# Tuning a minibinder against a Lachnellula RNase III domain-containing protein

The target is an RNase III domain-containing protein from Lachnellula.

Target sequence: MMVKSKAVVVPEVEKIMNYRCKNPELCWEALQGKQPGKYPEGNKRLAMLGDKTMAHAQLKKWYVSGLNTEAGSQIVSSLGANWHLTMRGKQLGLDRLINPGPAQKGLVSDFLVADTMEALVGAVEMDGATKEELEEVMERLGVL

Starting binder: NEEEEEERKEYIREIESAIKRAKYFAKIVINMIKEGKPEESIEIAANGLKWQLEGIEYFLKKLQ

Computed backbone of the complex, before any changes:
């Protein structure tokens, strides 16, 4: 099975997010599994960033609620859980837009779907989105 | 088989944990309503509950 091209998948992801990347290479990177060459860890670096971006936004909302730190921890853990990210990513159709890399033989694992959700948030942040744009993307992805 | 049985046990544990968290958030929501807390704050706790219920449903589907 052929990998879908950047020119095909990036606009589809941008439609899902309602956000147009100024640097479409960031969105393309977010959709990559491990592979030789430019993305040896796939989207993992963006996912690492995006995980923290999501948690920060989630905690800011929690902070104004007045709920205690146990509730805050549970909210962040729930929204960032692999099952939740996988469920949301599949609901959005992201599994069909991901390049899993050659080691996966065309299969998109649940973990890669979850990582891609975080990586898209990281990509939008690195793209220079405003705070409002970034929060809107996170809400459309179901992680805020 | 043994792998399938261990996977199902894991899904059951996930459901049990989510039930405990759902009870936790439900109690918070009820108490906040009784105390007259702001609607926006109550909504955040209610979303905490909602996410636990979604997790329960997700893992129940895995057991089907």
């Amino acid at each position: 099975m052929m990998v879908k091209s950047k020119a095909v998948v990036v606009p589809e992801v941008e439609k899902i997010m309602n956000y147009r990347c100024k640097n479409p290479e960031l969105c393309w990177e977010a959709l990559q599994g491990k592979q030789p060459g430019k993305y040896p860890e796939g989207n993992k670096r963006l996912a690492m960033l995006g995980d923290k971006t999501m948690a920060h936004a989630q905690l800011k909302k929690w902070y104004v609620s007045g709920l205690n730190t146990e509730a805050g921890s549970q909210i962040v853990s729930s929204l960032g859980a692999n099952w939740h990210l996988t469920m949301r990513g599949k609901q959005l159709g992201l599994d069909r837009l991901i390049n899993p890399g050659p080691a996966q033989k065309g299969l998109v694992s649940d973990f890669l779907v979850a990582d891609t959700m975080e990586a898209l948030v990281g990509a939008v942040e690195m793209d220079g989105a405003t705070k409002e744009e970034l929060e809107e993307v996170m809400e459309r992805l179901g992680v805020l | 088989n043994e792998e399938e049985e261990e996977e199902r046990k894991e899904y059951i544990r996930e459901i049990e944990s989510a039930i405990k968290r759902a009870k936790y958030f439900a109690k918070i929501v009820i108490n906040m309503i009784k105390e007259g807390k702001p609607e926006e704050s109550i909504e955040i706790a209610a979303n905490g509950l909602k996410w636990q219920l979604e997790g329960i449903e997700y893992f129940l589907k895995k057991l089907q």

Every structure and binding outcome here is predicted by computation, not measured.

1. Problem: Binder Met32, on helix 1, rests against target Leu67. On helix 2, Ser41 hydrogen-bonds to the backbone of target Ser65, and Tyr58 lies against target Trp83 and Met87. Does Met32Lys + Ser41Pro + Tyr58Asp cost us any binding? Solution: Yes, predicted binding drops, so the starting binder remains the working design. Pro41 reaches target Leu67 but lacks the hydrogen bond, Lys32 only grazes that leucine, and Asp58 has no steady partner. Putting charges on two greasy patches probably contributes.

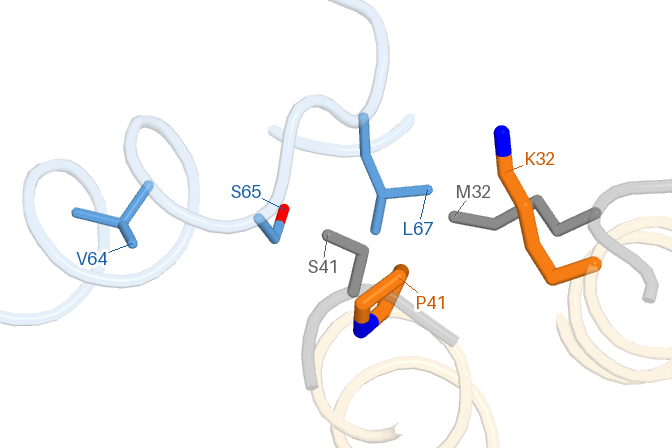
Ser41Pro and Met32Lys, with old side chains in gray, new ones in orange, and target Val64, Ser65 and Leu67 in blue. Each close-up shows one of several predicted models, with close polar atoms joined by dashes; a bond that most other predictions lack is treated as absent in the text.

2. Problem: On binder helix 2, Gly55 only brushes target Trp83, while Tyr58 meets target Trp83 and Met87. Does Gly55Arg + Tyr58Trp leave the target bound more firmly? Solution: Yes, more firmly in the model, and this becomes the working design. Arg55 lies against target Trp83, and Trp58 adds target Thr86 to the tyrosine's contacts. Both larger side chains may help bury this hydrophobic patch.

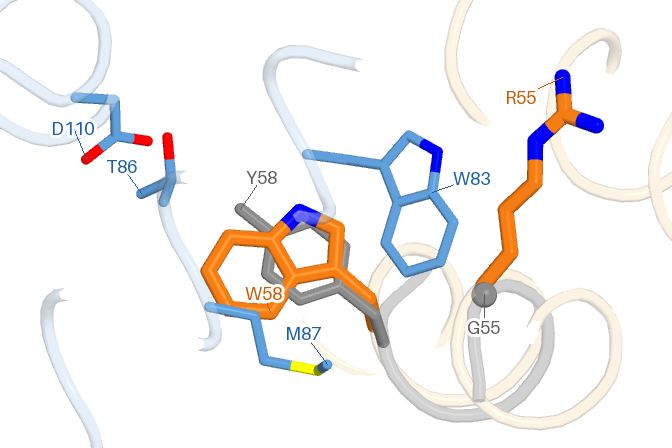
Tyr58Trp and Gly55Arg beside target Trp83, Thr86, Met87 and Asp110.

3. Problem: Glu54, Arg55 and Phe59 on binder helix 2 all contact target Trp83; Glu54 also touches target Met87 and forms a salt bridge with Arg88. Does the Glu54Leu + Arg55Thr + Phe59Ile mutant hold on more tightly? Solution: Seemingly not; its predicted grip loosens sharply. Leu54 and Thr55 merely skim target Met87, and Ile59 makes no lasting contact. These branched replacements appear unable to surround the target's tryptophan.

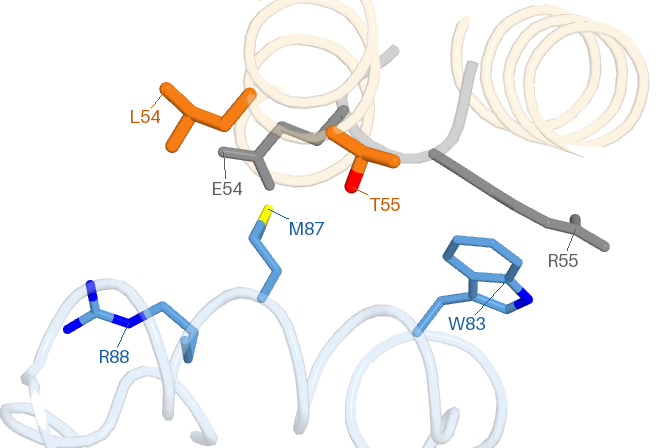
Glu54Leu and Arg55Thr with target Trp83, Met87 and Arg88.

4. Problem: On binder helix 1, Arg21 hydrogen-bonds to target Gln74, while Tyr24 touches target Glu70 and Ala71, bonding to Asn68 and the Ala71 backbone. Binder Ser41 bonds to target Ser65. Does Arg21Asn + Tyr24Met + Ser41Asn gain or lose affinity? Solution: It gains predicted affinity, and all three substitutions carry forward. Asn21 keeps the bond to target Gln74, Met24 settles against target Glu70 and Gln74, and Asn41 touches target Ser65. Positions 24 and 41 lose their hydrogen bonds, so a better fit may outweigh them.

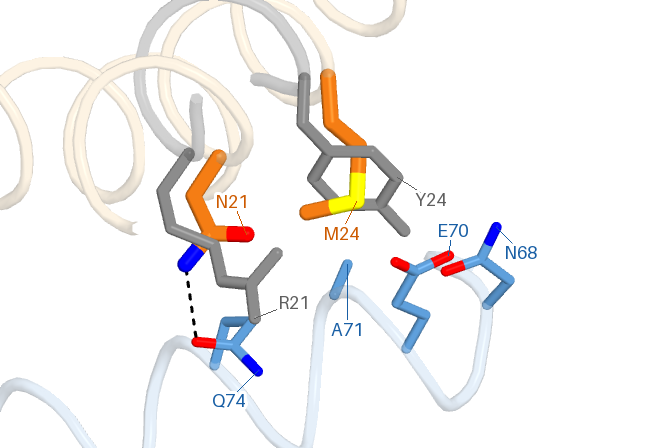
Tyr24Met and Arg21Asn near target Asn68, Glu70, Ala71 and Gln74.

5. Problem: Binder Asn41 sits against target Ser65, and Arg55 against target Trp83. Does Asn41Tyr + Arg55Trp cost us anything in binding? Solution: Yes, a great deal of predicted binding is lost. The model cannot place this binder reliably, so no contacts explain the result, though two bulky rings may be hard to accommodate.

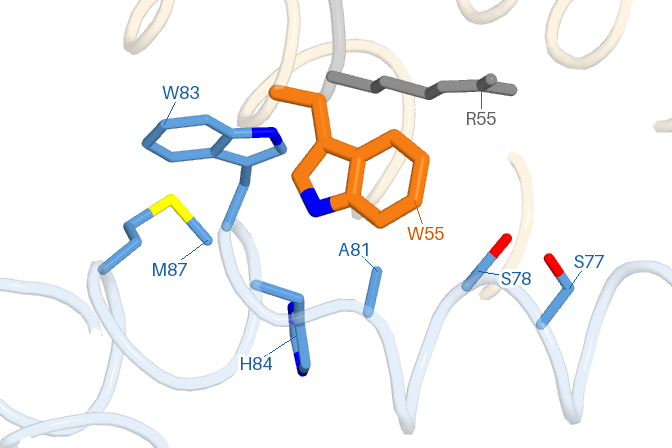
Arg55Trp with target residues including Ser78, Trp83 and His84.

6. Problem: Trp51, on binder helix 2, covers target Ile75 and Leu79. Binder Glu54 pairs with target Arg88 and, like Trp58, meets the target's Trp83 patch. Does Trp51Arg + Glu54Gln + Trp58Phe bind more firmly than the working design? Solution: No, about as firmly by prediction, and it is not kept. Arg51 hydrogen-bonds to target Ser78 and touches Leu79 and His84. Binder Gln54 keeps its packing without the salt bridge, while Phe58 touches only target Trp83. Gains and losses may cancel.

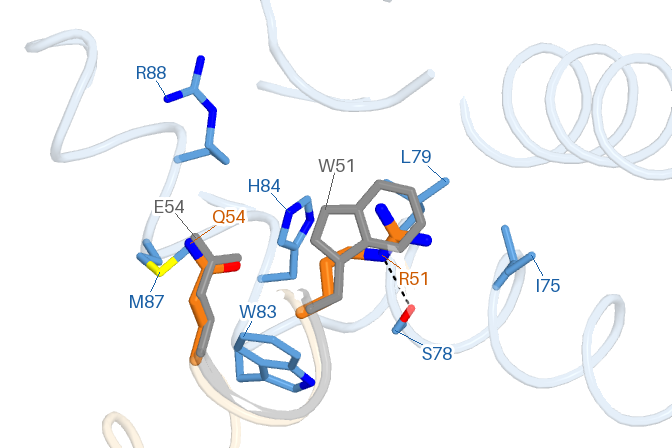
Trp51Arg and Glu54Gln amid target Ser78, Leu79, Trp83, His84 and Arg88.

7. Problem: Binder Trp51 rests on target Ile75 and Leu79, and binder Arg55 on target Trp83. Does Trp51Tyr + Arg55Phe hold the target more tightly? Solution: Seemingly not; the modelled grip is far looser. Tyr51 shifts to target Ser78 and Leu79, while Phe55 still meets target Trp83. The contacts explain little, but losing the positive charge at 55 may matter.

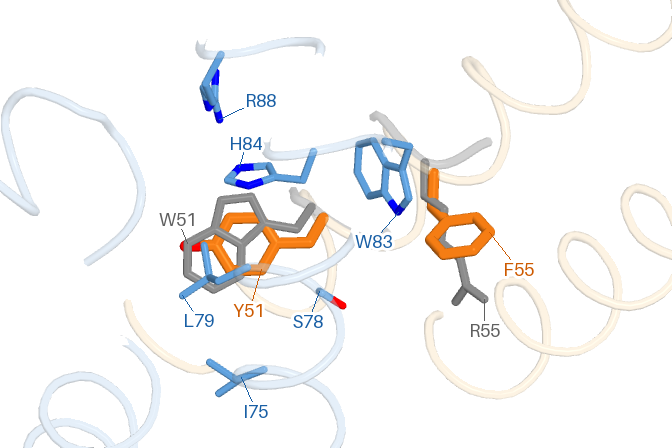
Trp51Tyr and Arg55Phe beside target Ile75, Ser78, Leu79 and Trp83.

8. Problem: On binder helix 2, Ile44 contacts target Lys61, Ser65 and Leu67, and Trp51 contacts target Ile75 and Leu79. Does Ile44Val + Trp51Thr gain or lose affinity? Solution: It gains computed affinity and becomes the working design. Val44 retains target Lys61 and Ser65, Thr51 meets target Trp83, and Met24 now reaches target Ala71. Smaller side chains may let the helices seat better, though neither substitution is tested alone.

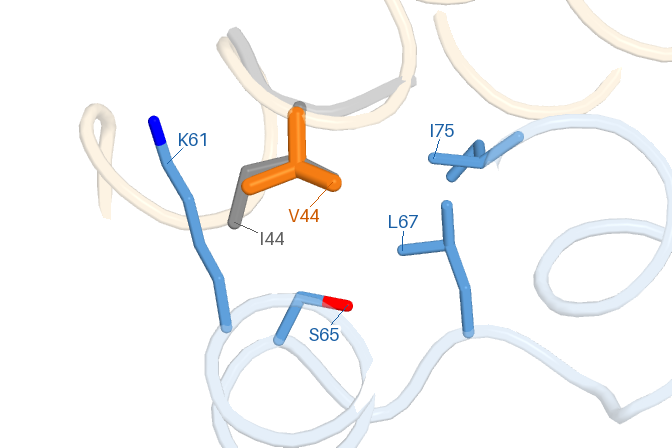
Ile44Val with target Lys61, Ser65, Leu67 and Ile75.

9. Problem: Binder Asn21 hydrogen-bonds to target Gln74, and Ala45, on helix 2, touches target Leu67. Does Asn21His + Ala45Leu cost us binding? Solution: Yes, predicted binding falls steeply. Both new residues keep the same partners, so the contacts offer no explanation. Leucine might crowd a space that suits alanine's single methyl group.

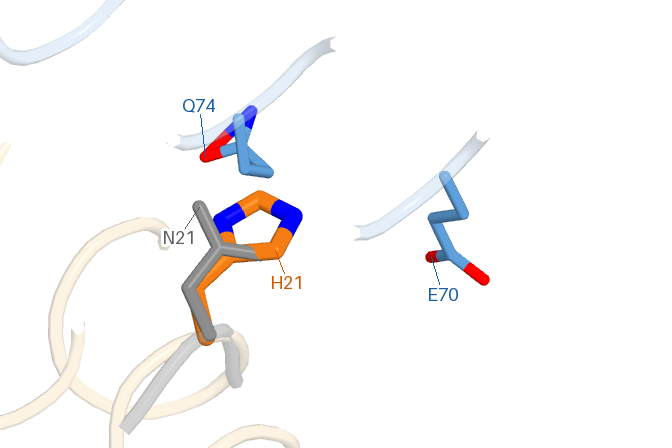
Asn21His near target Glu70 and Gln74.

10. Problem: On binder helix 2, Asn41 touches target Ser65 and Gln52 hydrogen-bonds to target Ser78. Does Asn41Gln + Gln52Asn leave the target more firmly bound? Solution: No, less firmly in the prediction. Gln41 keeps its partner, but Asn52 bonds to target Gln74 instead, which loses its bond with binder Asn21 and its packing with Met24. Changing side-chain length seems to disturb a shared polar network.

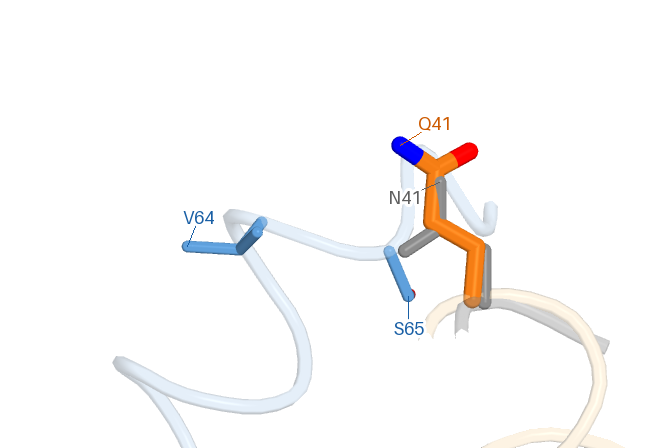
Asn41Gln beside target Val64 and Ser65.

11. Problem: Ile28, on binder helix 1, lightly brushes target Leu67 and Ala71, while Phe59 leans on target Trp83. Does the Ile28Leu + Phe59Arg mutant hold on more tightly? Solution: Seemingly not; its predicted hold weakens greatly. Leu28 makes fuller contact with target Leu67, but Arg59 hardly reaches target Trp83. Losing the contact between two aromatic rings is a plausible cause.

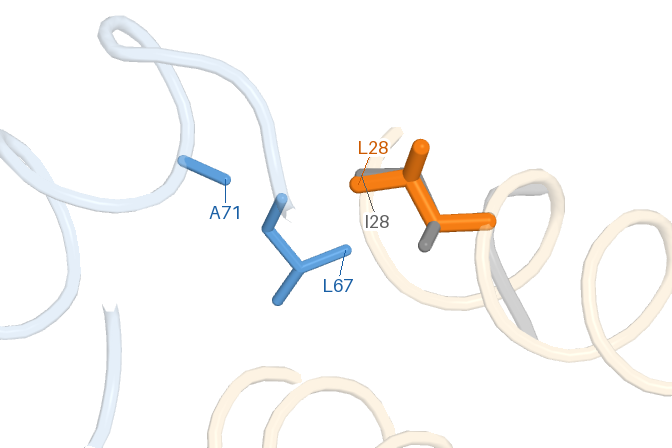
Ile28Leu with target Leu67 and Ala71.

12. Problem: Binder Ile28 skims target Leu67 and Ala71. Binder Glu54 and Arg55 meet target Trp83, with Glu54 also engaging target Met87 and Arg88. Does Ile28Leu + Glu54Ile + Arg55Val gain or lose affinity? Solution: It loses predicted affinity by a wide margin. Leu28 meets target Leu67 and Val55 target Trp83, but Ile54 keeps only target Met87. Other contacts vanish too, including binder Lys62's salt bridge with target Asp110. Adjacent beta-branched residues may unsettle this end of helix 2.

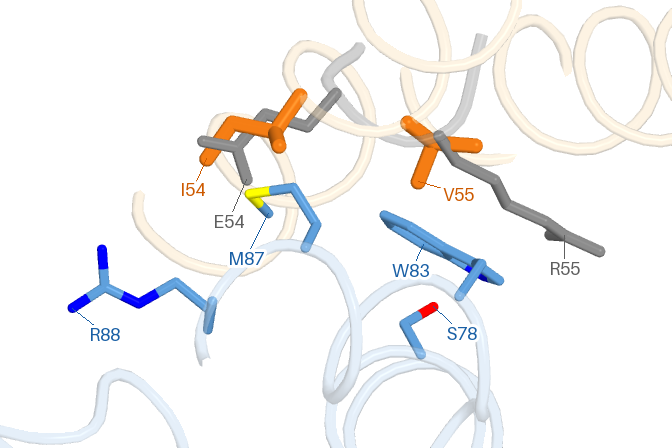
Glu54Ile and Arg55Val near target Ser78, Trp83, Met87 and Arg88.

13. Problem: Binder Gln52 hydrogen-bonds to target Ser78, and Arg55 lies on target Trp83. Does Gln52Met + Arg55Lys cost us anything? Solution: No cost; predicted binding holds, though the working design stays unchanged. Met52 only grazes target Ser78, suggesting that bond is dispensable. Lys55 keeps the tryptophan contact, and its long, positively charged chain probably stands in for arginine.

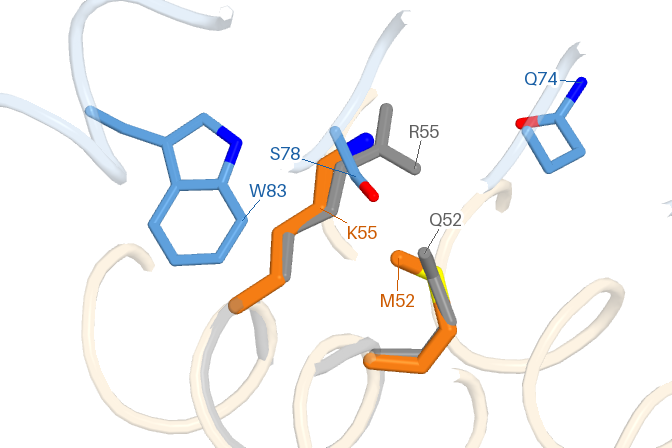
Arg55Lys and Gln52Met beside target Gln74, Ser78 and Trp83.

14. Problem: Binder Met32 contacts target Leu67, and Arg55 contacts target Trp83. Is the target bound more firmly with Met32Ile + Arg55Tyr? Solution: No, far less firmly in the model. Ile32 scarcely reaches target Leu67. Tyr55 leaves target Trp83 for His84 and a hydrogen bond to the Ser78 backbone, and binder Glu54 also slips off the tryptophan. Thinner packing at both hydrophobic sites likely outweighs the new contacts.

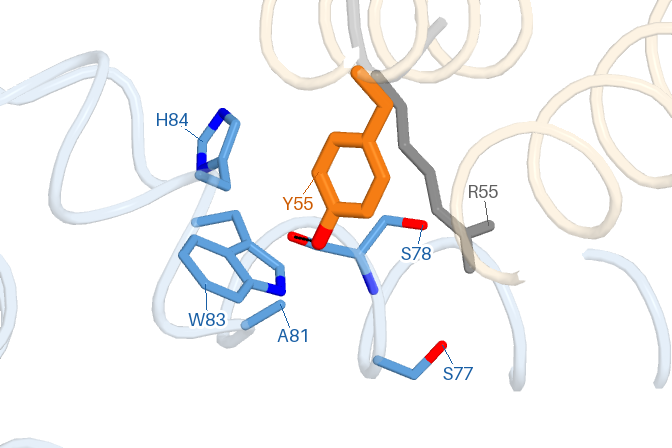
Arg55Tyr with target Ser78, Trp83 and His84.

15. Problem: Binder Asn41 rests against target Ser65, and Gln52 bonds to target Ser78. Does Asn41Thr + Gln52His hold the target more tightly? Solution: Seemingly not; the computed grip loosens. Thr41 keeps its partner, while His52 only brushes target Gln74 and Ser78. Since Met52 gives up the same hydrogen bond without an evident penalty, side-chain shape at either position may be responsible.

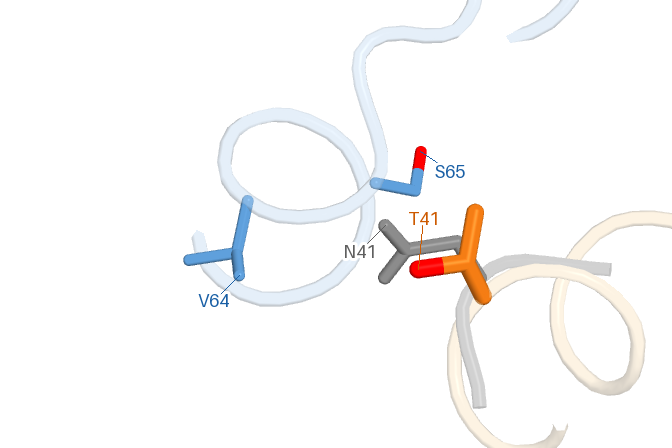
Asn41Thr near target Val64 and Ser65.

16. Problem: Binder Thr51, Glu54 and Phe59 all touch target Trp83, and Glu54 also engages target Met87 and Arg88. Does Thr51Ile + Glu54Tyr + Phe59Ile gain or lose affinity? Solution: It loses much of its predicted affinity. Ile51 adds target Ser78 and Leu79, and binder Tyr54 keeps its packing without the salt bridge, but Ile59 finds no steady partner. The missing phenylalanine ring is again a suspect.

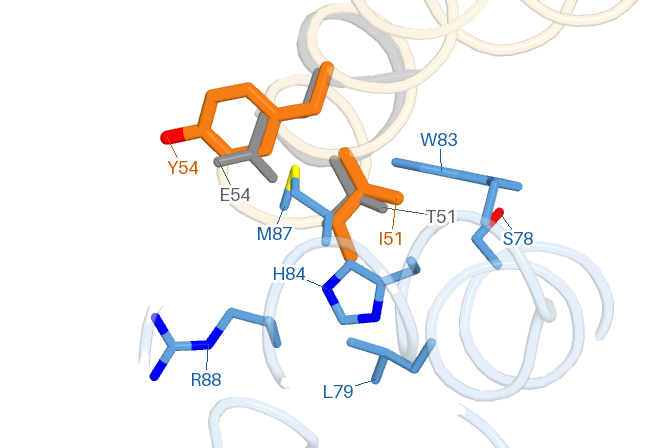
Thr51Ile and Glu54Tyr amid target Ser78, Leu79, Trp83, Met87 and Arg88.

17. Problem: Binder Glu54 pairs with target Arg88 and joins Arg55 against target Trp83. Does Glu54Asp + Arg55Lys cost us any binding? Solution: No, predicted binding is about level, and the working design stands. Both residues keep their packing, but the shorter Asp54 lacks the salt bridge, which therefore seems optional.

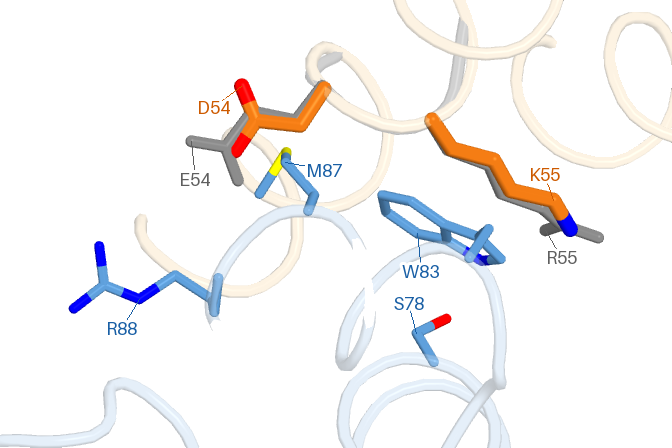
Glu54Asp and Arg55Lys with target Ser78, Trp83, Met87 and Arg88.

18. Problem: Binder Ala45 touches target Leu67, Phe59 touches target Trp83, and Trp58 spans target Trp83, Thr86 and Met87. Does Ala45Leu + Trp58Leu + Phe59Leu leave the target bound more firmly? Solution: No, far less firmly by prediction. No reliable arrangement emerges, so there are no contacts to read. Removing two aromatic rings, crowding position 45, or both could be responsible.

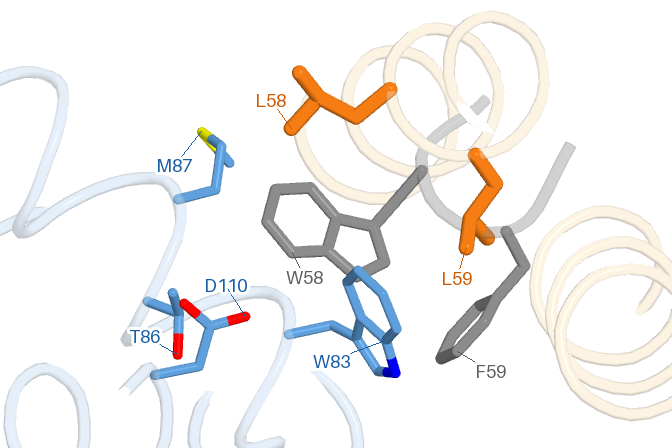
Trp58Leu and Phe59Leu beside target Trp83, Thr86, Met87 and Asp110.

The best design is mutant 8, predicted to bind far better than the start, with a confidently modelled interface. It carries Arg21Asn + Tyr24Met + Ser41Asn + Ile44Val + Trp51Thr + Gly55Arg + Tyr58Trp.

Final binder: NEEEEEERKEYIREIESAIKNAKMFAKIVINMIKEGKPEENIEVAANGLKTQLERIEWFLKKLQ

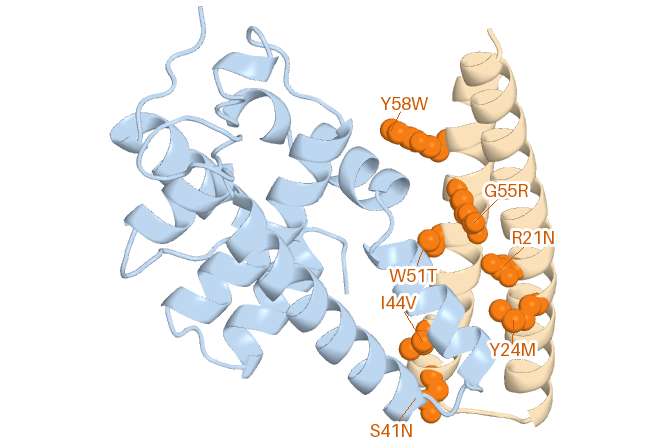
The whole final complex, with the target pale blue, the binder pale orange and side chains that differ from the start as orange spheres.

Above all, the predictions favor surrounding target Trp83 with binder positions 51, 54, 55, 58 and 59. They favor a long, positive Arg or Lys at 55, an aromatic ring at 58 (Trp reaches target Thr86 and Met87 too) and Phe at 59. Position 54 suits polar Glu, Gln or Asp, with or without a salt bridge, and a small Thr suffices at 51.

Elsewhere, they favor Met32 and a small Ala45 against target Leu67, with compact Asn41 and Val44 beside target Ser65. Binder Asn21, Met24 and Phe25 cover the target helix around Gln74, while Gln52 supplies an apparently optional hydrogen bond to target Ser78.

The predictions disfavor aromatic or beta-branched residues at 55, hydrophobic ones at 54, leucine at 45, loss of the ring at 58, and the replacements tried for Met32, Asn41 and Phe59. Because every mutant combines substitutions, these preferences are inferred from patterns across mutants.